# Fitting a nanobody to a FeoA-like protein

The surface this nanobody covers combines a leucine-rich strand with helical segments bearing isoleucines and charged side chains. It belongs to a ferrous iron transporter FeoA-like domain-containing protein from the Asgard group.

Target sequence: MKQLLLLIDIDENKIVLVKEISAGYKAQRFLADLGIHEGERIRVTKNDVGPVIVEVKGTRVAIGRGLAIKVKVLLEE

Starting nanobody: QVQLVESGGGLVRTGGSLRLSCAASGSIFSDYAFKWYRQAPGLQREWIATIVSEEEINYASSVEGRFTGSRENEETVYLYLNNLEPEDTAVYYCEVLDLDTDETYWGQGTQVTVSS

This is the structural model for those sequences.
Amino acid sequence: MKQLLLLIDIDENKIVLVKEISAGYKAQRFLADLGIHEGERIRVTKNDVGPVIVEVKGTRVAIGRGLAIKVKVLLEE
Amino acid sequence: QVQLVESGGGLVRTGGSLRLSCAASGSIFSDYAFKWYRQAPGLQREWIATIVSEEEINYASSVEGRFTGSRENEETVYLYLNNLEPEDTAVYYCEVLDLDTDETYWGQGTQVTVSS
């Protein structure tokens, strides 16, 4: 059984499946407008200092760490 | 401005235990989340645990079952290191994330050395 992880904790160049967003409606709407919602696959391109940078549907999106800690994901093999 | 102090590192024998602590100061009214990392010489920094609250604590698979995080209060977290092995030798770092401002702060690290 795969462990749910937080987006803020995912190493660079990993692809993850978004499983749950534990944030309020406004934050969920913001992410969905960027293509990030439950069931979406995204690739973490940078996660070192500052915002987590992801690629979703070919577009790079910056996600603040305070929001990234509320996005639960599964690592894809 | 938040300042972090890690402590609790030291030299222990294989199979031993240590408790690391990370204390944040400077603002006690913010919502904080804490993360633990470690870095051994010549290796990349490795995520160990994320403490979102007293009840939401997540671990890297490499340490799950041996390391336990806990949160004493909004400013202080612990990392209990059990059944230590020489491969756990590293500088252990704490990161605090201010959930209200999205700012992050890092400590200077505390050395853990596990002898055979």
């Amino acid at each position: 059984m795969k462990q749910l992880l937080l987006l803020i904790d995912i190493d660079e160049n990993k692809i993850v499946l978004v499983k749950e967003i534990s944030a309020g409606y406004k934050a969920q709407r913001f992410l969905a407008d960027l293509g990030i919602h439950e069931g979406e696959r995204i690739r973490v391109t940078k996660n070192d200092v500052g915002p987590v940078i992801v690629e979703v549907k070919g577009t790079r999106v910056a996600i603040g760490r305070g929001l990234a800690i509320k996005v639960k994901v599964l690592l894809e093999e | 401005q938040v300042q972090l102090v890690e402590s609790g590192g030291g030299l222990v024998r294989t199979g031993g235990s240590l408790r690391l602590s990370c204390a944040a100061s400077g603002s006690i009214f913010s919502d904080y989340a804490f993360k633990w990392y470690r870095q051994a010489p010549g290796l990349q920094r490795e995520w160990i645990a994320t403490i979102v609250s007293e009840e939401e604590i997540n671990y890297a698979s490499s340490v799950e079952g041996r390391f336990t995080g806990s949160r004493e209060n909004e400013e202080t977290v612990y990392l209990y290191l059990n059944n230590l092995e020489p491969e756990d030798t590293a500088v252990y770092y704490c990161e605090v994330l201010d959930l209200d401002t999205d700012e992050t702060y890092w400590g200077q690290g505390t050395q853990v050395t596990v002898s055979s």

All structures and binding effects here are computed predictions, not experimental findings. Numbering is sequential along each chain rather than following an antibody scheme, and residues belong to the binder unless marked as the target's. Each candidate is built from and compared with the parent sequence, the best design so far.

## Candidate 1

In E56K/N58T/D102G, the original Glu56 forms a salt bridge with target Lys72, Asn58 grazes target Leu4 and Leu6, and Asp102 hydrogen-bonds to the backbone of target Gly66. Does this candidate improve binding?

No, the prediction is a regression, and no reliable pose emerges. Lys56 may repel target Lys72, though the other replacements could contribute.

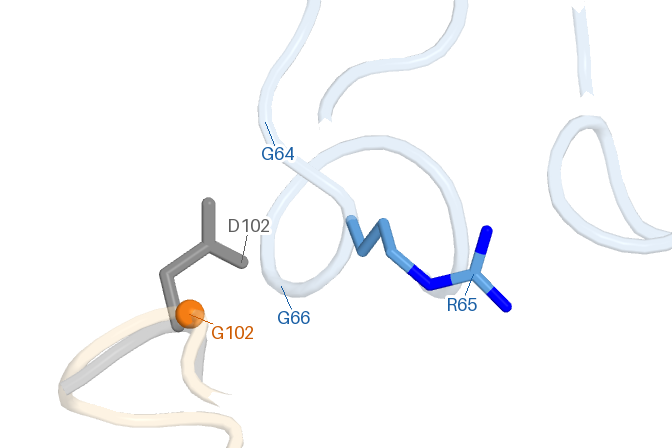
D102G laid onto the parent's pose near target Gly64, Arg65 and Gly66, with the old side chain gray, the new one orange and target residues blue. In every panel, a dashed line is a polar contact in that particular model; the description keeps to bonds found in a majority of the models.

## Candidate 2

E95D/L97V shortens two CDR3 residues: Glu95, which pairs with target Arg65, and Leu97, which rests against target Arg65 and Ile69. Would you expect the binder's hold to loosen?

No, the predicted hold is about unchanged, and the parent sequence stays. Asp95 loses the salt bridge, Val97 reaches only target Arg65, and Asp102 and Thr104 lose their contacts. Leu99 settles against target Gly66, but that hardly explains why the losses cost so little.

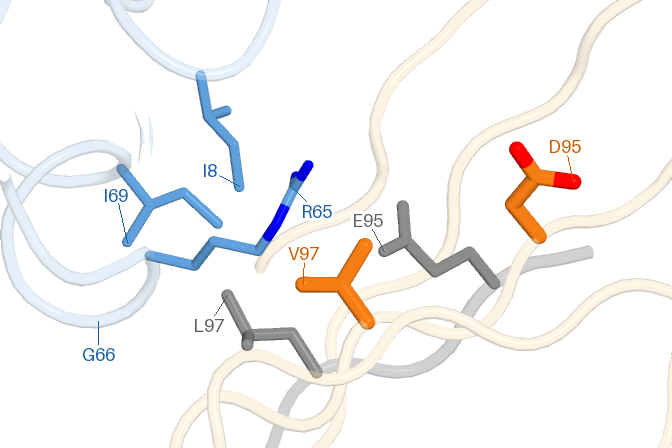
E95D/L97V beside target Ile8, Arg65, Gly66 and Ile69.

## Candidate 3

K35L/E56V removes two charges. Lys35 in CDR1 bonds to the backbone of target Ile8 and pairs with target Asp9, close to the like charge of target Arg65; Glu56 pairs with target Lys72. True or false: this candidate binds less tightly than the parent sequence.

True, it is predicted to bind less tightly, and its placement is uncertain. Giving up two salt bridges probably outweighs any relief from repulsion.

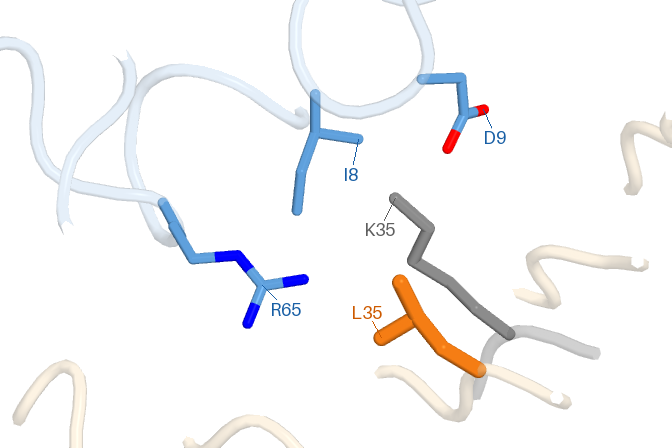
K35L beside target Ile8, Asp9 and Arg65.

## Candidate 4

L99T/D102S alters CDR3, where Leu99 brushes target Gly66 and Ile69 and Asp102 bonds to the backbone of target Gly66. Is binding increased, decreased or unchanged?

Predicted binding is increased, and this becomes the parent sequence. Thr99 packs against target Ile69 and makes a backbone hydrogen bond with target Lys70, which also gains a salt bridge from Asp100. Ser102 bonds to the backbone of target Arg65 and Gly66. Lys35 loses its backbone bond, and Val52 and Thr104 their packing. The smaller hydroxyl-bearing residues may together seat the loop better along the helix.

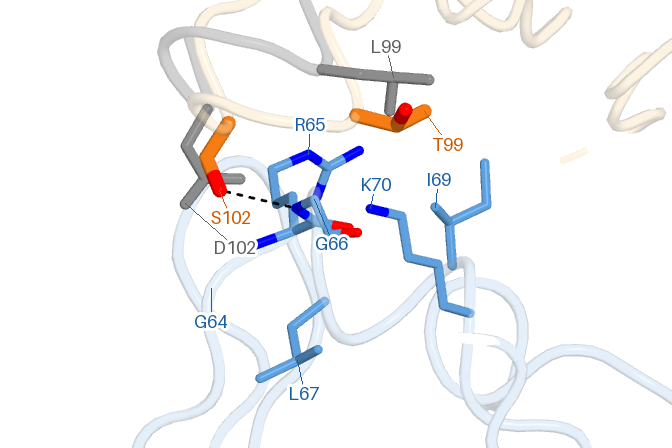
L99T/D102S beside target Arg65, Gly66, Ile69 and Lys70.

## Candidate 5

T99L/T104D replaces Thr99, which contacts target Ile69 and Lys70, and Thr104, now without a steady partner. Is the pair harmful or helpful?

Very harmful, according to the prediction, with no dependable pose. The starting design docks with Leu99, so suspicion falls on Asp104, which adds charge to an already acidic loop, but neither replacement is isolated.

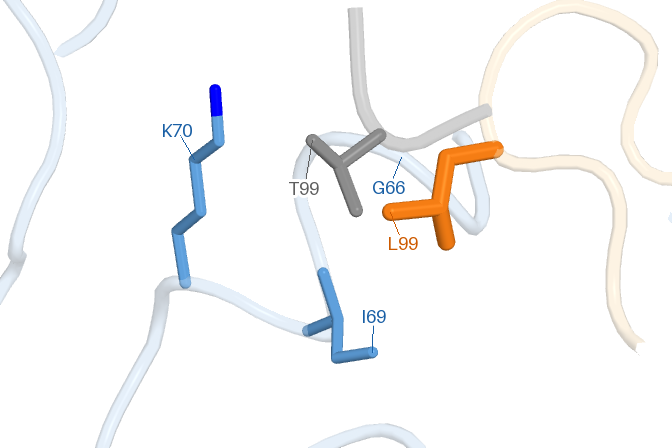
T99L beside target Gly66, Ile69 and Lys70.

## Candidate 6

E56Q/L97G/S102Y affects Glu56's salt bridge to target Lys72, Leu97's packing against target Arg65 and Ile69, and Ser102's bonds to the target backbone. Is this an improvement?

No, it is a large computed regression, and the binder cannot be placed reliably. Glycine removes a hydrophobic side chain, tyrosine may crowd the helix, and glutamine cannot form a salt bridge; any of these could matter.

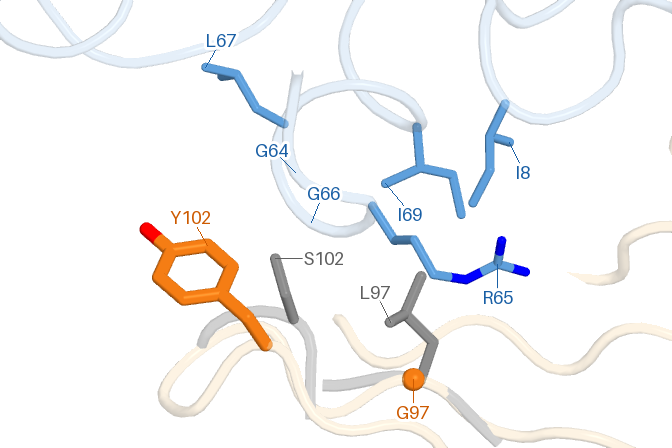
L97G/S102Y laid onto the parent's pose near target Arg65, Gly66 and Ile69.

## Candidate 7

Before T50L/E95P/T99K, Thr50 hydrogen-bonds to target Asp9, Glu95 pairs with target Arg65, and Thr99 meets target Ile69 and Lys70. Would you expect the hold to loosen?

Yes, the modelled hold loosens greatly, leaving no trustworthy pose. Plausibly, leucine deprives target Asp9 of a partner, proline distorts the base of CDR3, and lysine repels target Lys70.

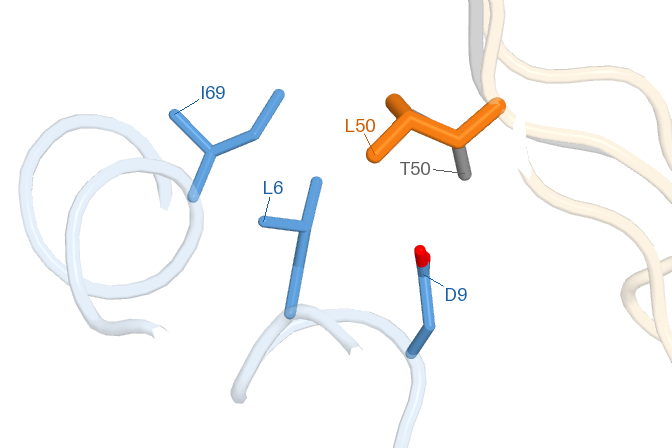
T50L laid onto the parent's pose near target Leu6, Asp9 and Ile69.

## Candidate 8

L97D/T99S changes two residues lying against target Ile69; Leu97 also touches target Arg65, and Thr99 target Lys70. True or false: this candidate binds less tightly.

True, it is predicted to bind far less tightly. No clear pose emerges, but a charge at 97 and one less methyl group at 99 would likely cover the nonpolar isoleucine poorly.

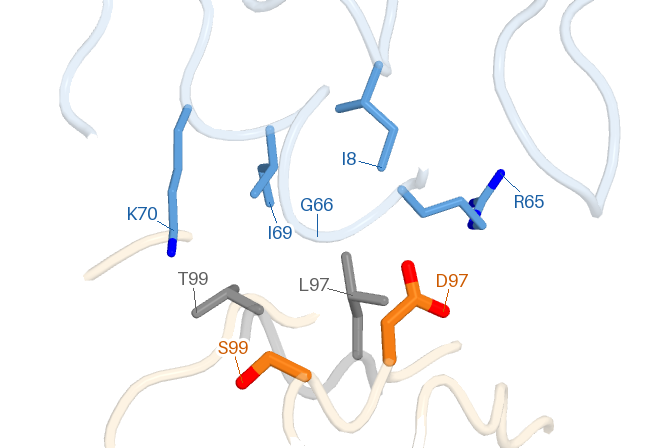
L97D/T99S laid onto the parent's pose near target Arg65, Ile69 and Lys70.

## Candidate 9

E95Y/T99W puts aromatic rings in place of Glu95, the partner of target Arg65, and Thr99, which contacts target Ile69 and Lys70. Does binding increase, decrease or stay unchanged?

Computed binding decreases sharply, and the docking is unresolved. The rings may be too bulky here. Losing the salt bridge seems an insufficient explanation, since candidate 2 tolerates that.

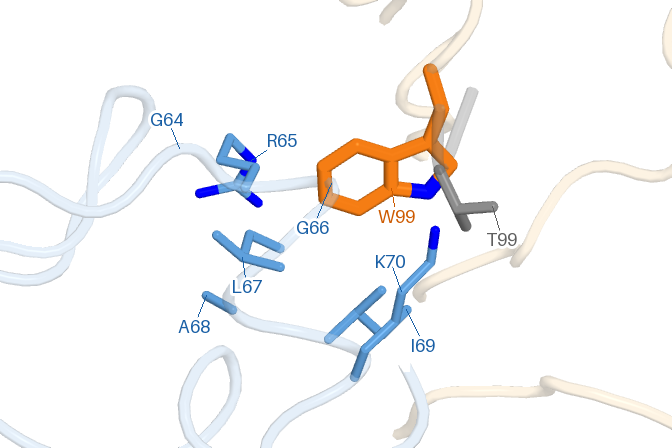
T99W laid onto the parent's pose along target Gly64 through Lys70.

## Candidate 10

In S30D/E56D/N58Y, the outgoing Ser30 has no steady contact, Glu56 pairs with target Lys72, and Asn58 skims target Gln3, Leu4, Leu6 and Asp9. Is the combination harmful or helpful?

Very helpful, the prediction suggests, and all three replacements enter the parent sequence. Tyr58 in CDR2 lies across target Leu4, Leu5 and Leu6, while Asp56 only grazes target Lys72 and Asp30 has no steady partner. Thr50 gains packing with target Leu6, Val52 with target Ile69, and Glu64 bonds to target Gln3; Tyr37 loses a bond to target Arg65. Covering the leucine strand with a ring is the likeliest benefit, although it is not tested alone.

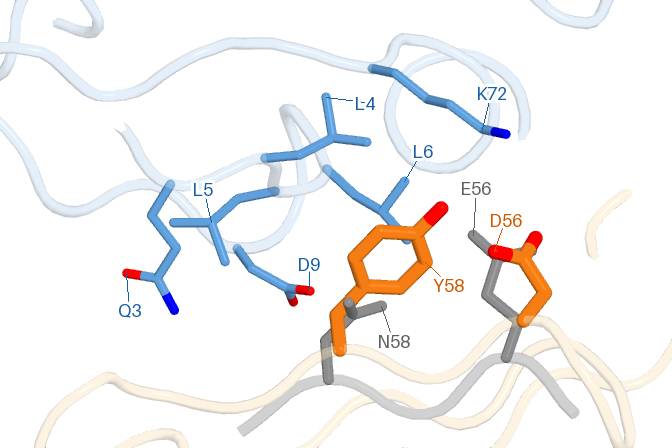
E56D/N58Y beside target Leu4, Leu5, Leu6 and Lys72.

## Candidate 11

T99L/S102D restores two starting residues. Thr99 currently rests on target Ile69, and Ser102 bonds to the backbone of target Gly66. Does binding improve?

No, it is predicted to regress. Leu99 and Asp102 keep those contacts, but Leu97 loses target Ile69. The larger pair may shift the loop, consistent with candidate 4.

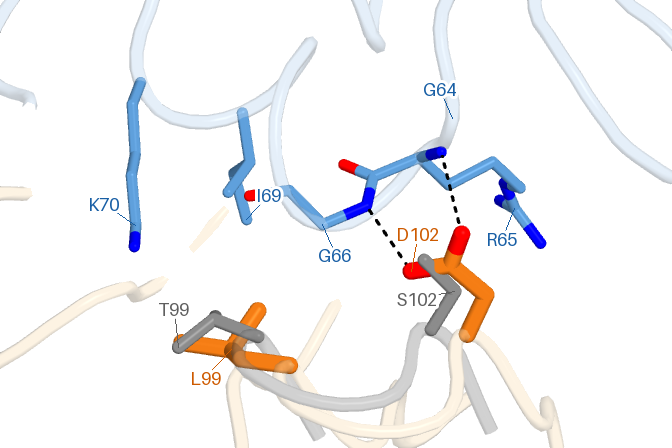
T99L/S102D beside target Gly66, Ile69 and Lys70.

## Candidate 12

Y58D/Y59D replaces Tyr58, which covers target Leu4, Leu5 and Leu6, and Tyr59, which makes a backbone hydrogen bond with target Gln3. Would you expect a looser hold?

Yes, the predicted hold is much looser, with no credible pose. Short, charged aspartates are probably poor substitutes for rings beside a hydrophobic strand.

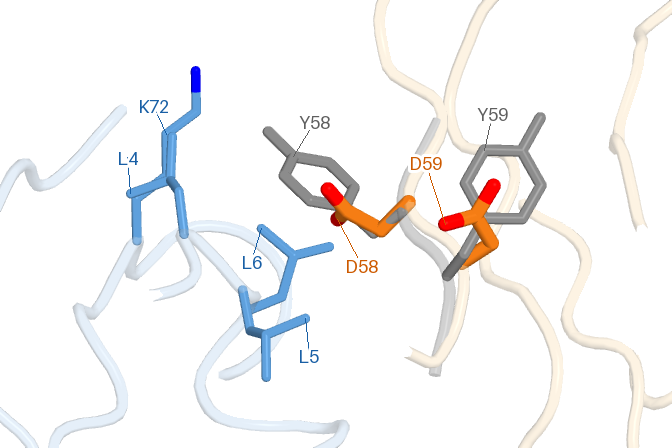
Y58D/Y59D laid onto the parent's pose near target Leu4, Leu5, Leu6 and Lys72.

## Candidate 13

Y58F/T99S takes a hydroxyl from Tyr58, on the target's leucine strand, and a methyl from Thr99, on target Ile69. True or false: binding is less tight than in the parent sequence.

True, computed binding is far weaker. Phe58 still covers the leucines and Asp56 gains a salt bridge with target Lys72, while Ser99 meets target Gly66 instead of target Ile69. Either missing group could matter; the contacts do not explain so large a drop.

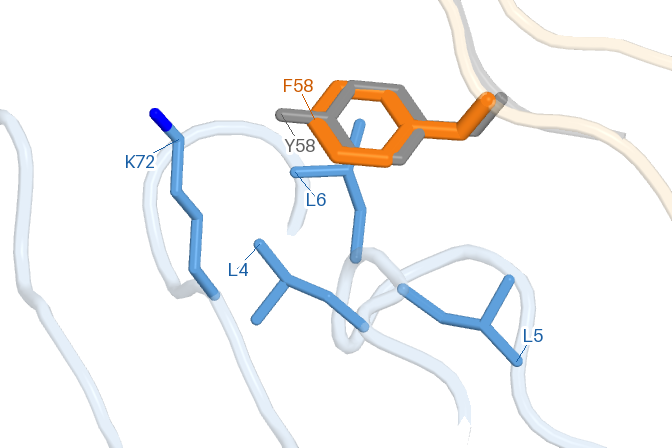
Y58F beside target Leu4, Leu5, Leu6 and Lys72.

## Candidate 14

Y58R/T99A exchanges the ring on the target's leucines for arginine, and the threonine on target Ile69 for alanine. How would you classify binding: increased, decreased or unchanged?

Greatly decreased in the model, which finds no convincing pose. Flexible, charged arginine probably covers the leucines poorly, and alanine may fall short of the isoleucine.

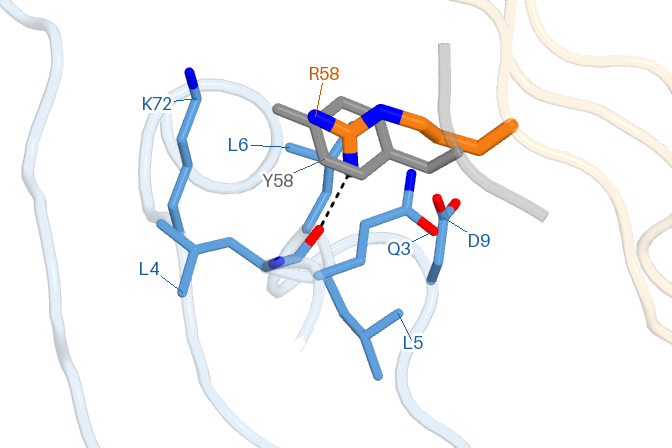
Y58R beside target Gln3 through Leu6, Asp9 and Lys72.

## Candidate 15

F29S/T104S changes Phe29 in CDR1, which has no lasting target contact, and Thr104 in CDR3, which lightly touches target Arg65. Is this harmful or helpful?

Helpful, by prediction, and both replacements are carried forward. Neither serine gains a contact, but Lys35 now packs against target Ile8 and Thr50 against target Ile69. The benefit may be indirect, through a change in how the loops sit.

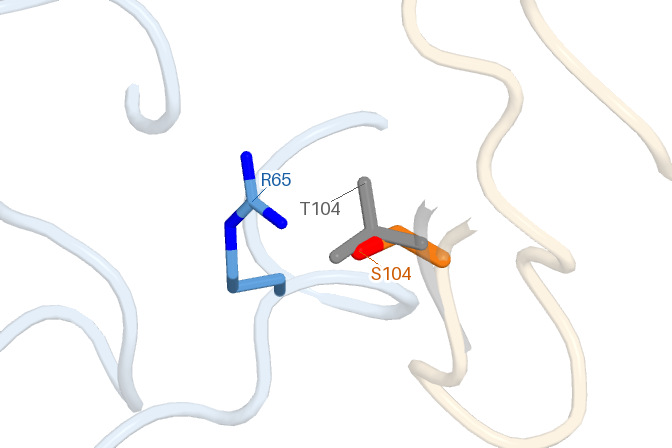
T104S beside target Arg65.

## Candidate 16

Y58R/T99F replaces Tyr58, lying over target Leu4, Leu5 and Leu6, and Thr99, against target Ile69. Does this represent an improvement?

No, the model predicts a large regression and gives no reliable placement. Arg58 is shared with candidate 14, suggesting a poor match to the strand, although phenylalanine may also crowd position 99.

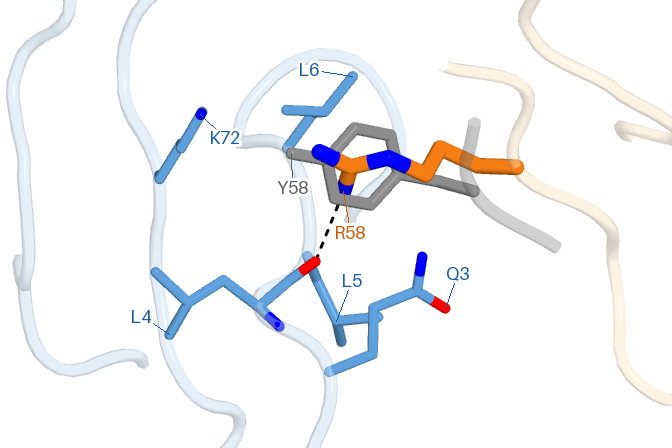
Y58R beside target Gln3 through Leu6 and Lys72.

## The resulting design

Candidate 15 is the best overall, carrying F29S/S30D/E56D/N58Y/L99T/D102S/T104S. It is predicted to bind far better than the starting nanobody, with a confidently modelled interface.

Final sequence: QVQLVESGGGLVRTGGSLRLSCAASGSISDDYAFKWYRQAPGLQREWIATIVSEEDIYYASSVEGRFTGSRENEETVYLYLNNLEPEDTAVYYCEVLDTDTSESYWGQGTQVTVSS

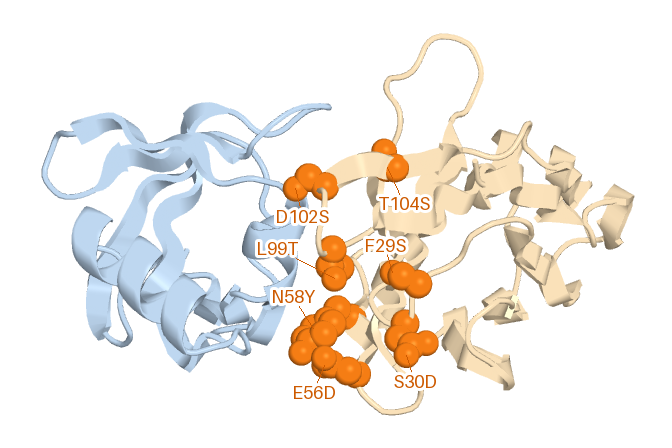
The final complex, with the target pale blue, the binder pale orange and side chains that differ from the start as orange spheres.

## What this target wants

The predictions favor covering two hydrophobic patches. Tyrosine at 58 suits target Leu4, Leu5 and Leu6, while compact side chains with nonpolar surface (Thr50, Val52, Leu97 and Thr99) surround target Ile69.

Polar contacts complete the favored interface. Lys35, Trp47 and Thr50 engage target Asp9, Tyr37 and Glu95 engage target Arg65, and Tyr59 makes a backbone bond with target Gln3. A small serine at 102 suits the backbone of target Arg65 and Gly66. The salt bridges from 56 and 95 appear dispensable when aspartate keeps the negative charge.

The predictions disfavor candidates that put charge at 58, strip the charge from 35 or 56, remove the hydrophobic side chain at 97, or add aromatic bulk at 95, 99 or 102. Every candidate that gives up Thr99 fares worse. Because replacements always come in groups, these single-position preferences remain inferences.